Student: Which surface of the target does this minibinder cover?

Tutor: A largely helical, hydrophobic face of an Actinomycetota transcriptional regulator with an XRE-family HTH domain. All structures and effects here come from computation, not from experiment.

Student: The target is: MATARPTPMAVNRALAQAGTHLATWRRLQQLTSEQVADRAGVSRTTLHRLESGAGASLENTLRVARALGVMDLLVASIDPYNSDVGRLRADEELPQRVRRPAQPRRQTGAES

The starting binder is: SSDSSSDEIEAIILLKMFAALAKGLADVLRRRKAAASSSSSSSDEDILSRMIRDAEESAESYEEAAEEIAFSSS

Predicted structure:
């Protein structure tokens, strides 16, 4: 272990399950471990550790996700811009029923 | 606690990323299941449905684990 504190048991279990999903993604794309490791720029041992949950790191996870073509899924999950922009207008306007949305109303007052 | 280190932040991020991966996997499997709907084999659809449920349940589990770490470190 590095000098970091141990990961809680629930986290370790989730990382092992997540490694299984990475292996499933790889098989869905009909890629071998060697092909994915080569594309990701990681050793086959590193990929194996990721797929078993033993050596997950942020950098290597992103490298493998890019090699699998699912990088955008991972980036979107942690991108605050994507989360906030996706709901930046929760008032969901009608699709084209609204006149120019930037047009200010007559400002007759909030009822005033 | 005083243990809210970069390791806990990294674990939270990793778990959230893996949740998105599992949700994406479920979406891909749904598309494959829909494409196979002309198949007469219902056991193939059962296998895909099971894989979809497993991926969705995993995604929920990863998000819960990430929230537990975040809550305990706040």
């Amino acid at each position: 272990m590095a000098t970091a504190r141990p990961t809680p048991m629930a986290v370790n279990r989730a990382l092992a399950q997540a490694g299984t999903h990475l292996a499933t993604w790889r098989r869905l794309q009909q890629l071998t471990s060697e092909q994915v490791a080569d594309r990701a720029g990681v050793s086959r041992t590193t990929l194996h550790r990721l797929e078993s949950g033993a050596g997950a790191s942020l950098e290597n996870t992103l490298r493998v996700a890019r090699a699998l073509g699912v990088m955008d899924l991972l980036v979107a999950s942690i991108d605050p811009y994507n989360s906030d922009v996706g709901r930046l207008r929760a008032d969901e306007e009608l699709p084209q029923r609204v006149r120019r949305p930037a047009q200010p109303r007559r400002q007759t007052g909030a009822e005033s | 606690s005083s243990d809210s280190s970069s390791d806990e932040i990294e674990a939270i991020i990793l778990l959230k990323m893996f949740a998105a991966l599992a949700k994406g996997l479920a979406d891909v499997l749904r598309r494959r299941k829909a494409a196979a709907s002309s198949s007469s084999s219902s056991s193939d659809e059962d296998i895909l449905s099971r894989m979809i449920r497993d991926a969705e349940e995993s995604a929920e589990s990863y998000e819960e684990a990430a929230e537990e770490i975040a809550f305990s470190s706040s």

What does p.Leu14Thr do? The binder's Leu14 rests against target Ala56, Ser57, Leu58 and Thr61.

Tutor: It is expected to hurt. The binder has no reliable placement, perhaps because the shorter, polar threonine covers that patch poorly.

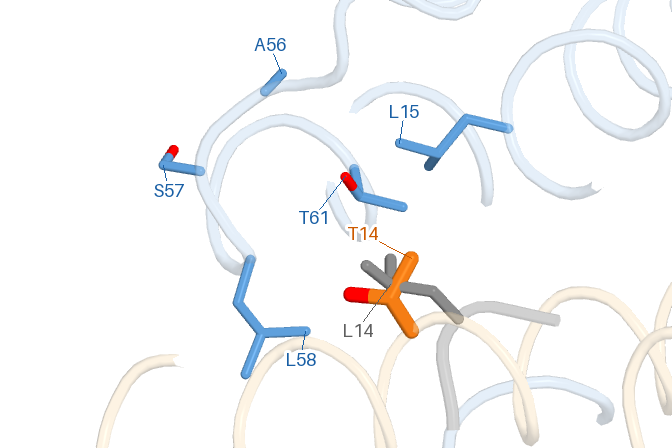
Binder p.Leu14Thr, old side chain gray and new orange, with target Ala56, Ser57, Leu58 and Thr61 in blue. Each close-up shows one of several predicted models, with close polar atoms joined by dashes; the text follows the consensus of the predictions, so the two can differ.

Student: And p.Leu25Glu? That leucine touches target His21, Thr24 and Trp25.

Tutor: A predicted gain, making this mutant the current lead. The binder shifts, and Glu25 keeps Thr24 while hydrogen-bonding to His21, which may explain the benefit.

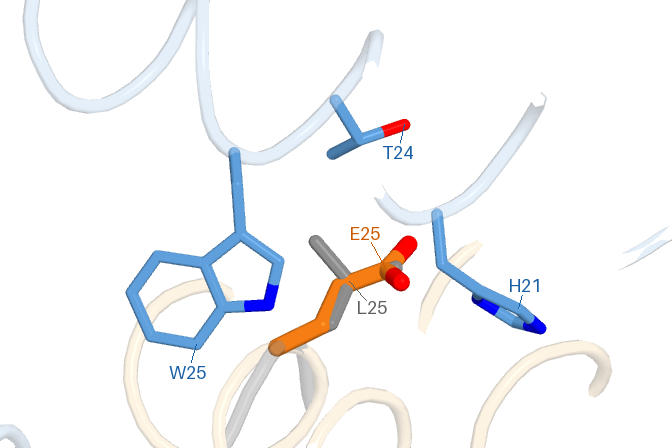
Substitution p.Leu25Glu near target His21, Thr24 and Trp25, with the old binder overlaid on the new pose.

Student: What about p.Gly24Tyr, where glycine grazes target Trp25?

Tutor: It is expected to reduce affinity. Tyrosine reaches target Trp25, Val70 and Leu73, but binder Leu21 loses its backbone hydrogen bond to Trp25. A side chain here may disturb the close fit.

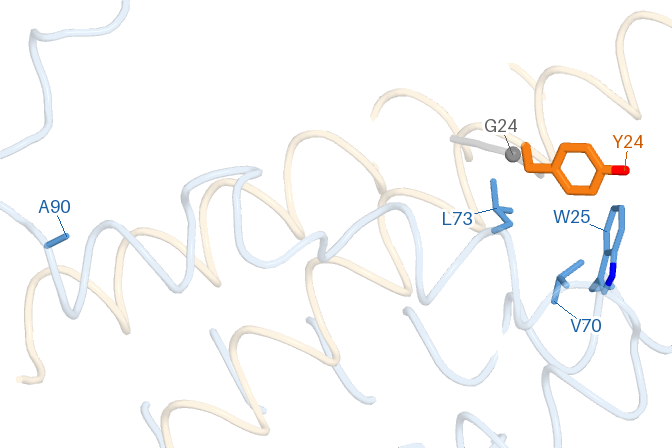
Substitution p.Gly24Tyr beside target Trp25, Val70 and Leu73.

Student: How does p.Glu25Asp fare? The glutamate bonds to target His21 and touches Thr24.

Tutor: A large predicted loss, with no dependable pose. Aspartate keeps the charge but is one carbon shorter, so it may not reach His21.

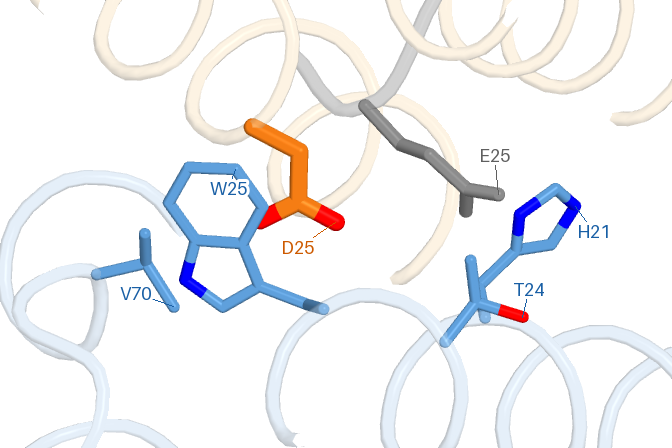
Substitution p.Glu25Asp near target His21, Thr24 and Trp25.

Student: Binder Met17 contacts target Leu62, Leu74 and Ile78. What happens with p.Met17Phe?

Tutor: Predicted affinity is about unchanged, so the current lead stays. The ring meets target Thr61, Ala65, Val70, Leu73 and Leu74, but the binder shifts and its Arg32 loses a hydrogen bond to target Leu28. These effects may cancel.

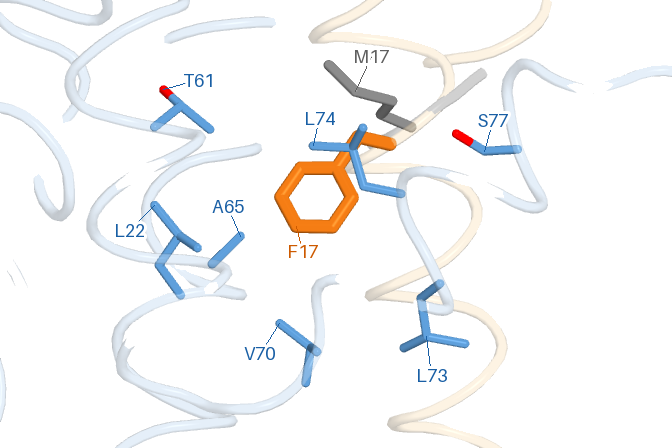
Substitution p.Met17Phe among target Thr61, Ala65, Val70, Leu73 and Leu74.

Student: And p.Gly24Ile, at the glycine skimming target Trp25?

Tutor: This mutant is far less likely to bind, by the model. No convincing pose emerges; branched isoleucine probably fits badly so near the target.

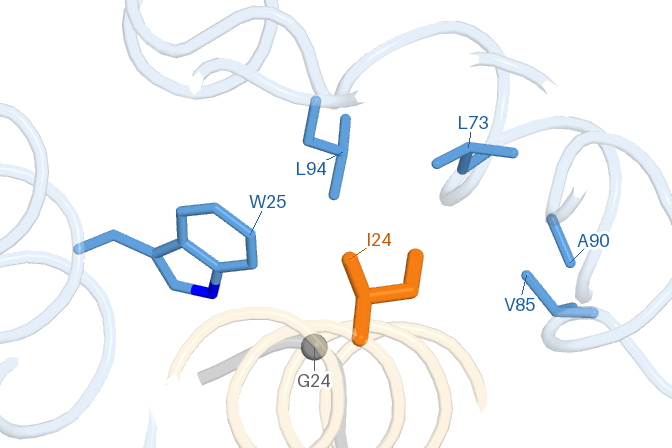
Substitution p.Gly24Ile beside target Trp25 and Leu73.

Student: What of p.Ser4Tyr + p.Ala22Thr + p.Val28Leu + p.Arg31His? Binder Ala22 brushes target His21, Val28 meets Trp25 and Leu28, and the others lack lasting contacts.

Tutor: The set is predicted to destabilize the complex greatly. The binder's placement becomes uncertain, and no single substitution can be blamed.

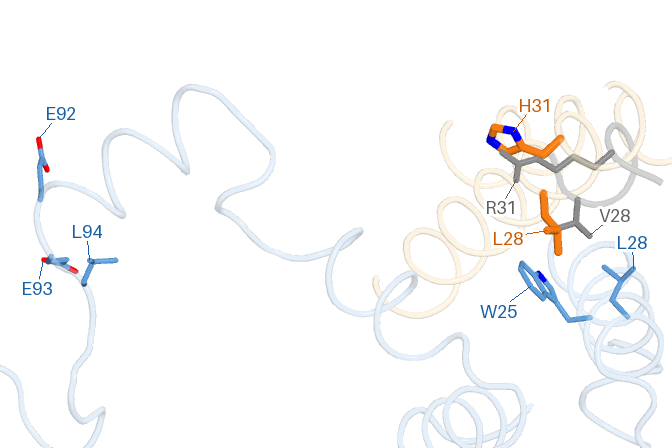
Substitutions p.Val28Leu + p.Arg31His near target Trp25 and Leu28.

Student: Binder Phe18 lies against target Ala14, Leu15, Ala18 and Thr61. What does p.Phe18Ala do?

Tutor: It is expected to enhance affinity, and joins Glu25 in the current lead. The alanine touches target Gln17 and Ala18. In the shifted pose, binder Asp7 forms a salt bridge with target Arg5 and touches Pro8, while binder Glu10 meets target Val11. Removing the ring may let the helix settle better.

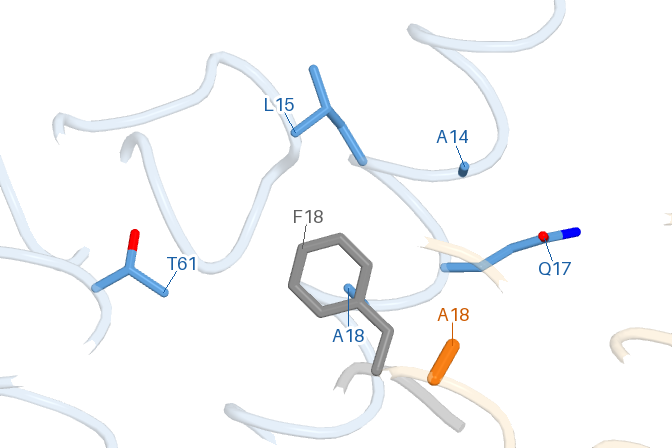
Substitution p.Phe18Ala among target Ala14, Leu15, Gln17, Ala18 and Thr61.

Student: And p.Met17Thr + p.Glu25Phe + p.Arg31Val + p.Arg32Leu? Met17 now touches target Leu74 and Ile78, Glu25 bonds to His21, Arg32 bonds to Leu28's backbone, and Arg31 has no steady partner.

Tutor: They are expected to hurt badly, leaving no trustworthy pose. Lost hydrogen bonds and reduced hydrophobic packing could both contribute.

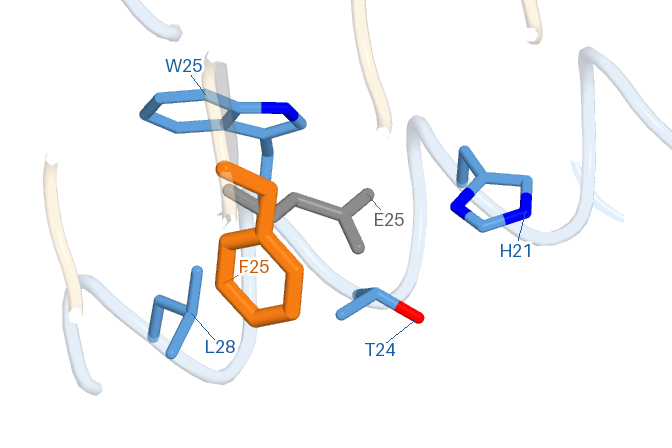
Substitution p.Glu25Phe near target His21, Thr24, Trp25 and Leu28, with the mutant overlaid on the earlier pose.

Student: What about p.Gly24Pro + p.Glu25Leu + p.Arg32Asn + p.Ala65Val? Gly24 grazes target Trp25 and Leu73, Glu25 and Arg32 make those same bonds, and binder Ala65 lacks a regular contact.

Tutor: The predicted loss is large, and the model cannot place the binder reliably. Proline tends to break helices, making it a suspect, though its effect is not isolated.

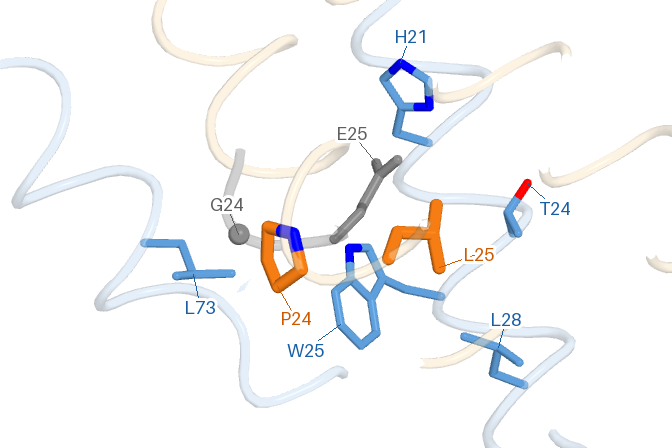
Substitutions p.Gly24Pro + p.Glu25Leu near target His21, Trp25 and Leu73.

Student: How about p.Ala11Thr + p.Ala18Leu + p.Ala20Gly + p.Leu29Met? In order, the originals touch target Ala10 and Val11, Gln17 and Ala18, Leu73, and Leu28.

Tutor: Binding becomes much less likely, by the model, with no settled pose. Leucine might restore unwelcome bulk at position 18, and glycine might loosen the helix, but the causes cannot be separated.

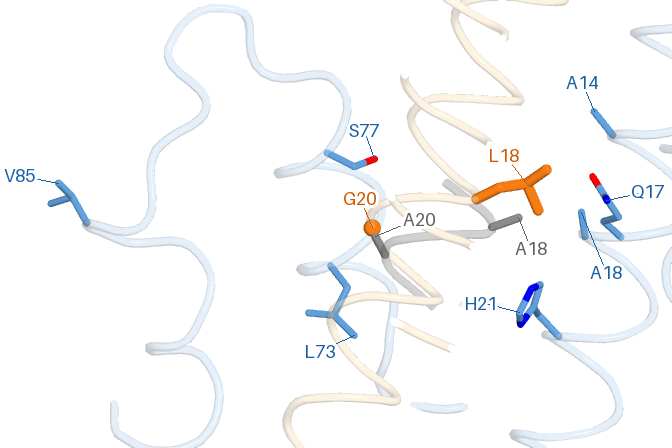
Substitutions p.Ala18Leu + p.Ala20Gly near target Gln17, Ala18 and Leu73.

Student: And p.Met17Phe + p.Glu25Leu + p.Glu45Ile + p.Tyr62Glu? Met17 contacts target Leu74 and Ile78, Glu25 and Tyr62 bond to His21, and Glu45 has no steady partner.

Tutor: Together they are predicted to stabilize the complex, and all enter the current lead. Phe17 nestles against target Leu58, Leu74 and Ile78, while Leu25 covers His21, Thr24, Trp25 and Leu28. Ile45 makes no lasting contact. Binder Glu62 keeps the His21 bond and Ser58 gains one, possibly making Glu25 dispensable. No substitution earns the credit alone.

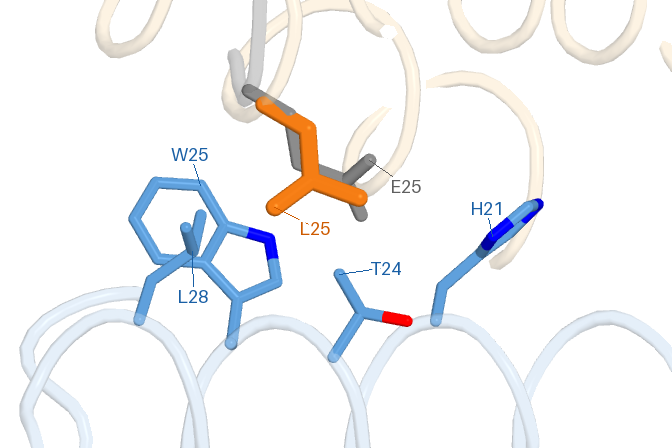
Substitution p.Glu25Leu against target His21, Thr24, Trp25 and Leu28.

Student: What follows from p.Glu10Leu + p.Ala11Val + p.Phe17Leu + p.Gly24Ser? Glu10 and Ala11 touch target Val11, Phe17 sits in that hydrophobic patch, and Gly24 skims Trp25 and Leu73.

Tutor: They are expected to reduce affinity sharply. No pose is dependable; less packing at position 17 or crowding at 11 and 24 could be responsible.

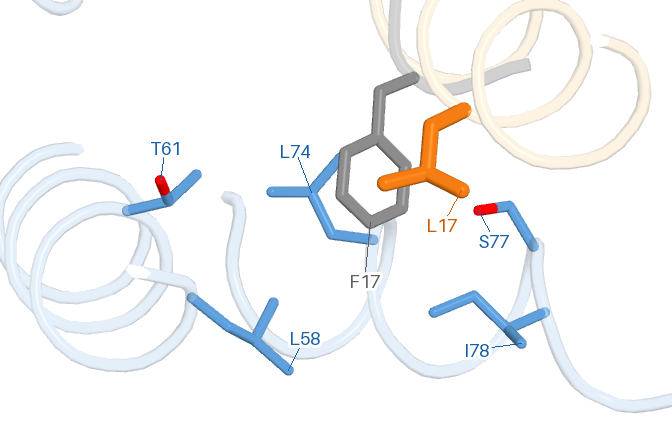
Substitution p.Phe17Leu among target Leu58, Leu74 and Ile78.

Student: And p.Gly24Gln alone, at that light contact with target Trp25 and Leu73?

Tutor: A large predicted loss. Glutamine contacts both, but the binder moves and its Phe17 leaves target Leu58 and Ile78. Accommodating the side chain apparently costs packing elsewhere.

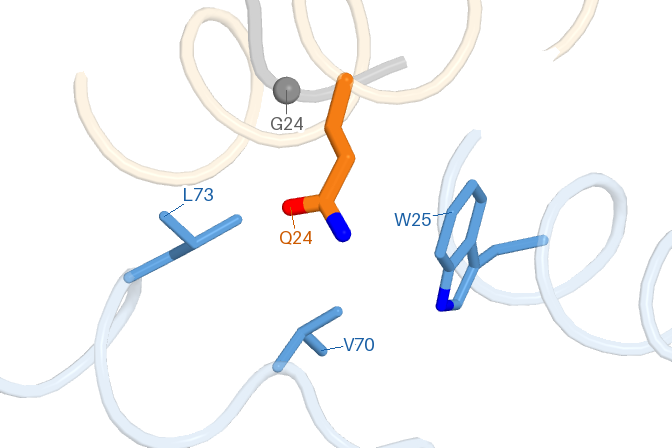
Substitution p.Gly24Gln beside target Trp25, Val70 and Leu73.

Student: Binder Ile13 leans on target Ile78. What does p.Ile13Leu do?

Tutor: It is expected to hurt. Leucine still touches Ile78, so the contacts do not explain the difference.

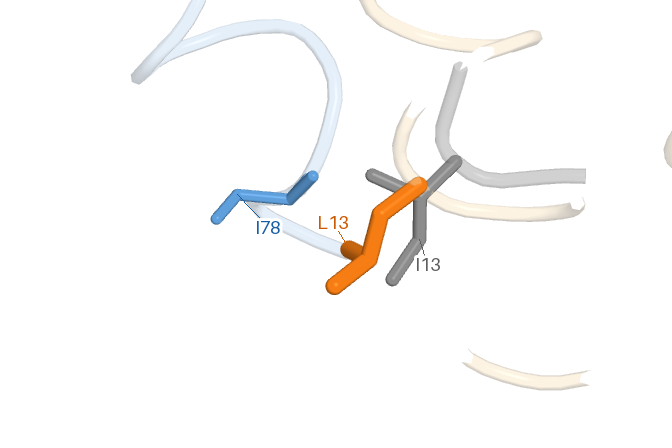
Substitution p.Ile13Leu beside target Ile78.

Student: What about p.Gly24Lys, replacing the glycine that brushes target Trp25 and Leu73?

Tutor: That is predicted to destabilize the complex. Lysine reaches target Trp25 and Val70, while binder Phe17 slides from target Leu58 and Ile78 toward Leu22, Val70 and Leu73. Again, the added side chain seems to displace the helix.

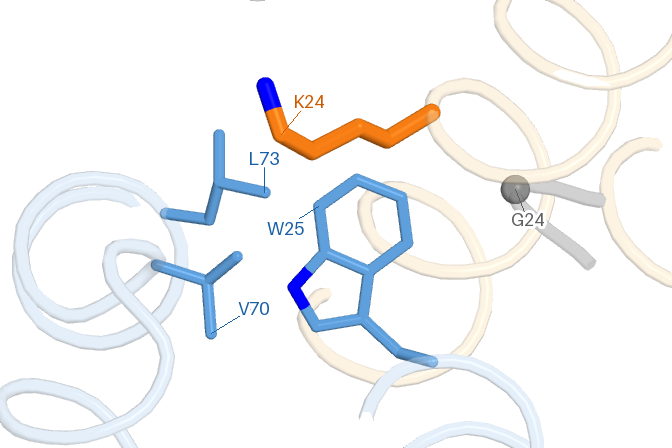
Substitution p.Gly24Lys beside target Trp25, Val70 and Leu73.

Student: Which design comes out best overall?

Tutor: The one carrying p.Met17Phe + p.Phe18Ala + p.Glu45Ile + p.Tyr62Glu, with position 25 back to leucine. It is a large predicted gain over the start, with a confidently modelled interface.

Its sequence is: SSDSSSDEIEAIILLKFAAALAKGLADVLRRRKAAASSSSSSSDIDILSRMIRDAEESAESEEEAAEEIAFSSS

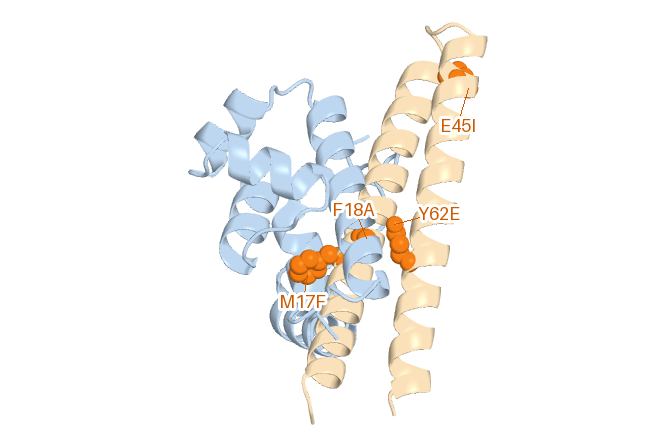
The final complex, target pale blue and binder pale orange, with side chains that differ from the start as orange spheres.

Student: So what does this target want from a binder?

Tutor: The predictions favor a helix with a hydrophobic face: Ile13 on target Ile78, Leu14 on Ala14 and Leu15, Phe17 on Leu58, Leu74 and Ile78, and Leu21 among Leu22, Trp25, Val70 and Leu74. They also favor small binder residues between these, alanine at 18 and glycine at 24.

Polar partners complete the modelled interface, with binder Ser58 and Glu62 bonding to target His21, and Arg32 to the backbone of target Leu28. Binder position 25 takes glutamate, or leucine in the final combination.

The predictions argue against aspartate at 25, threonine at 14, leucine at 13, and every replacement tried for Gly24, even those that add local contacts.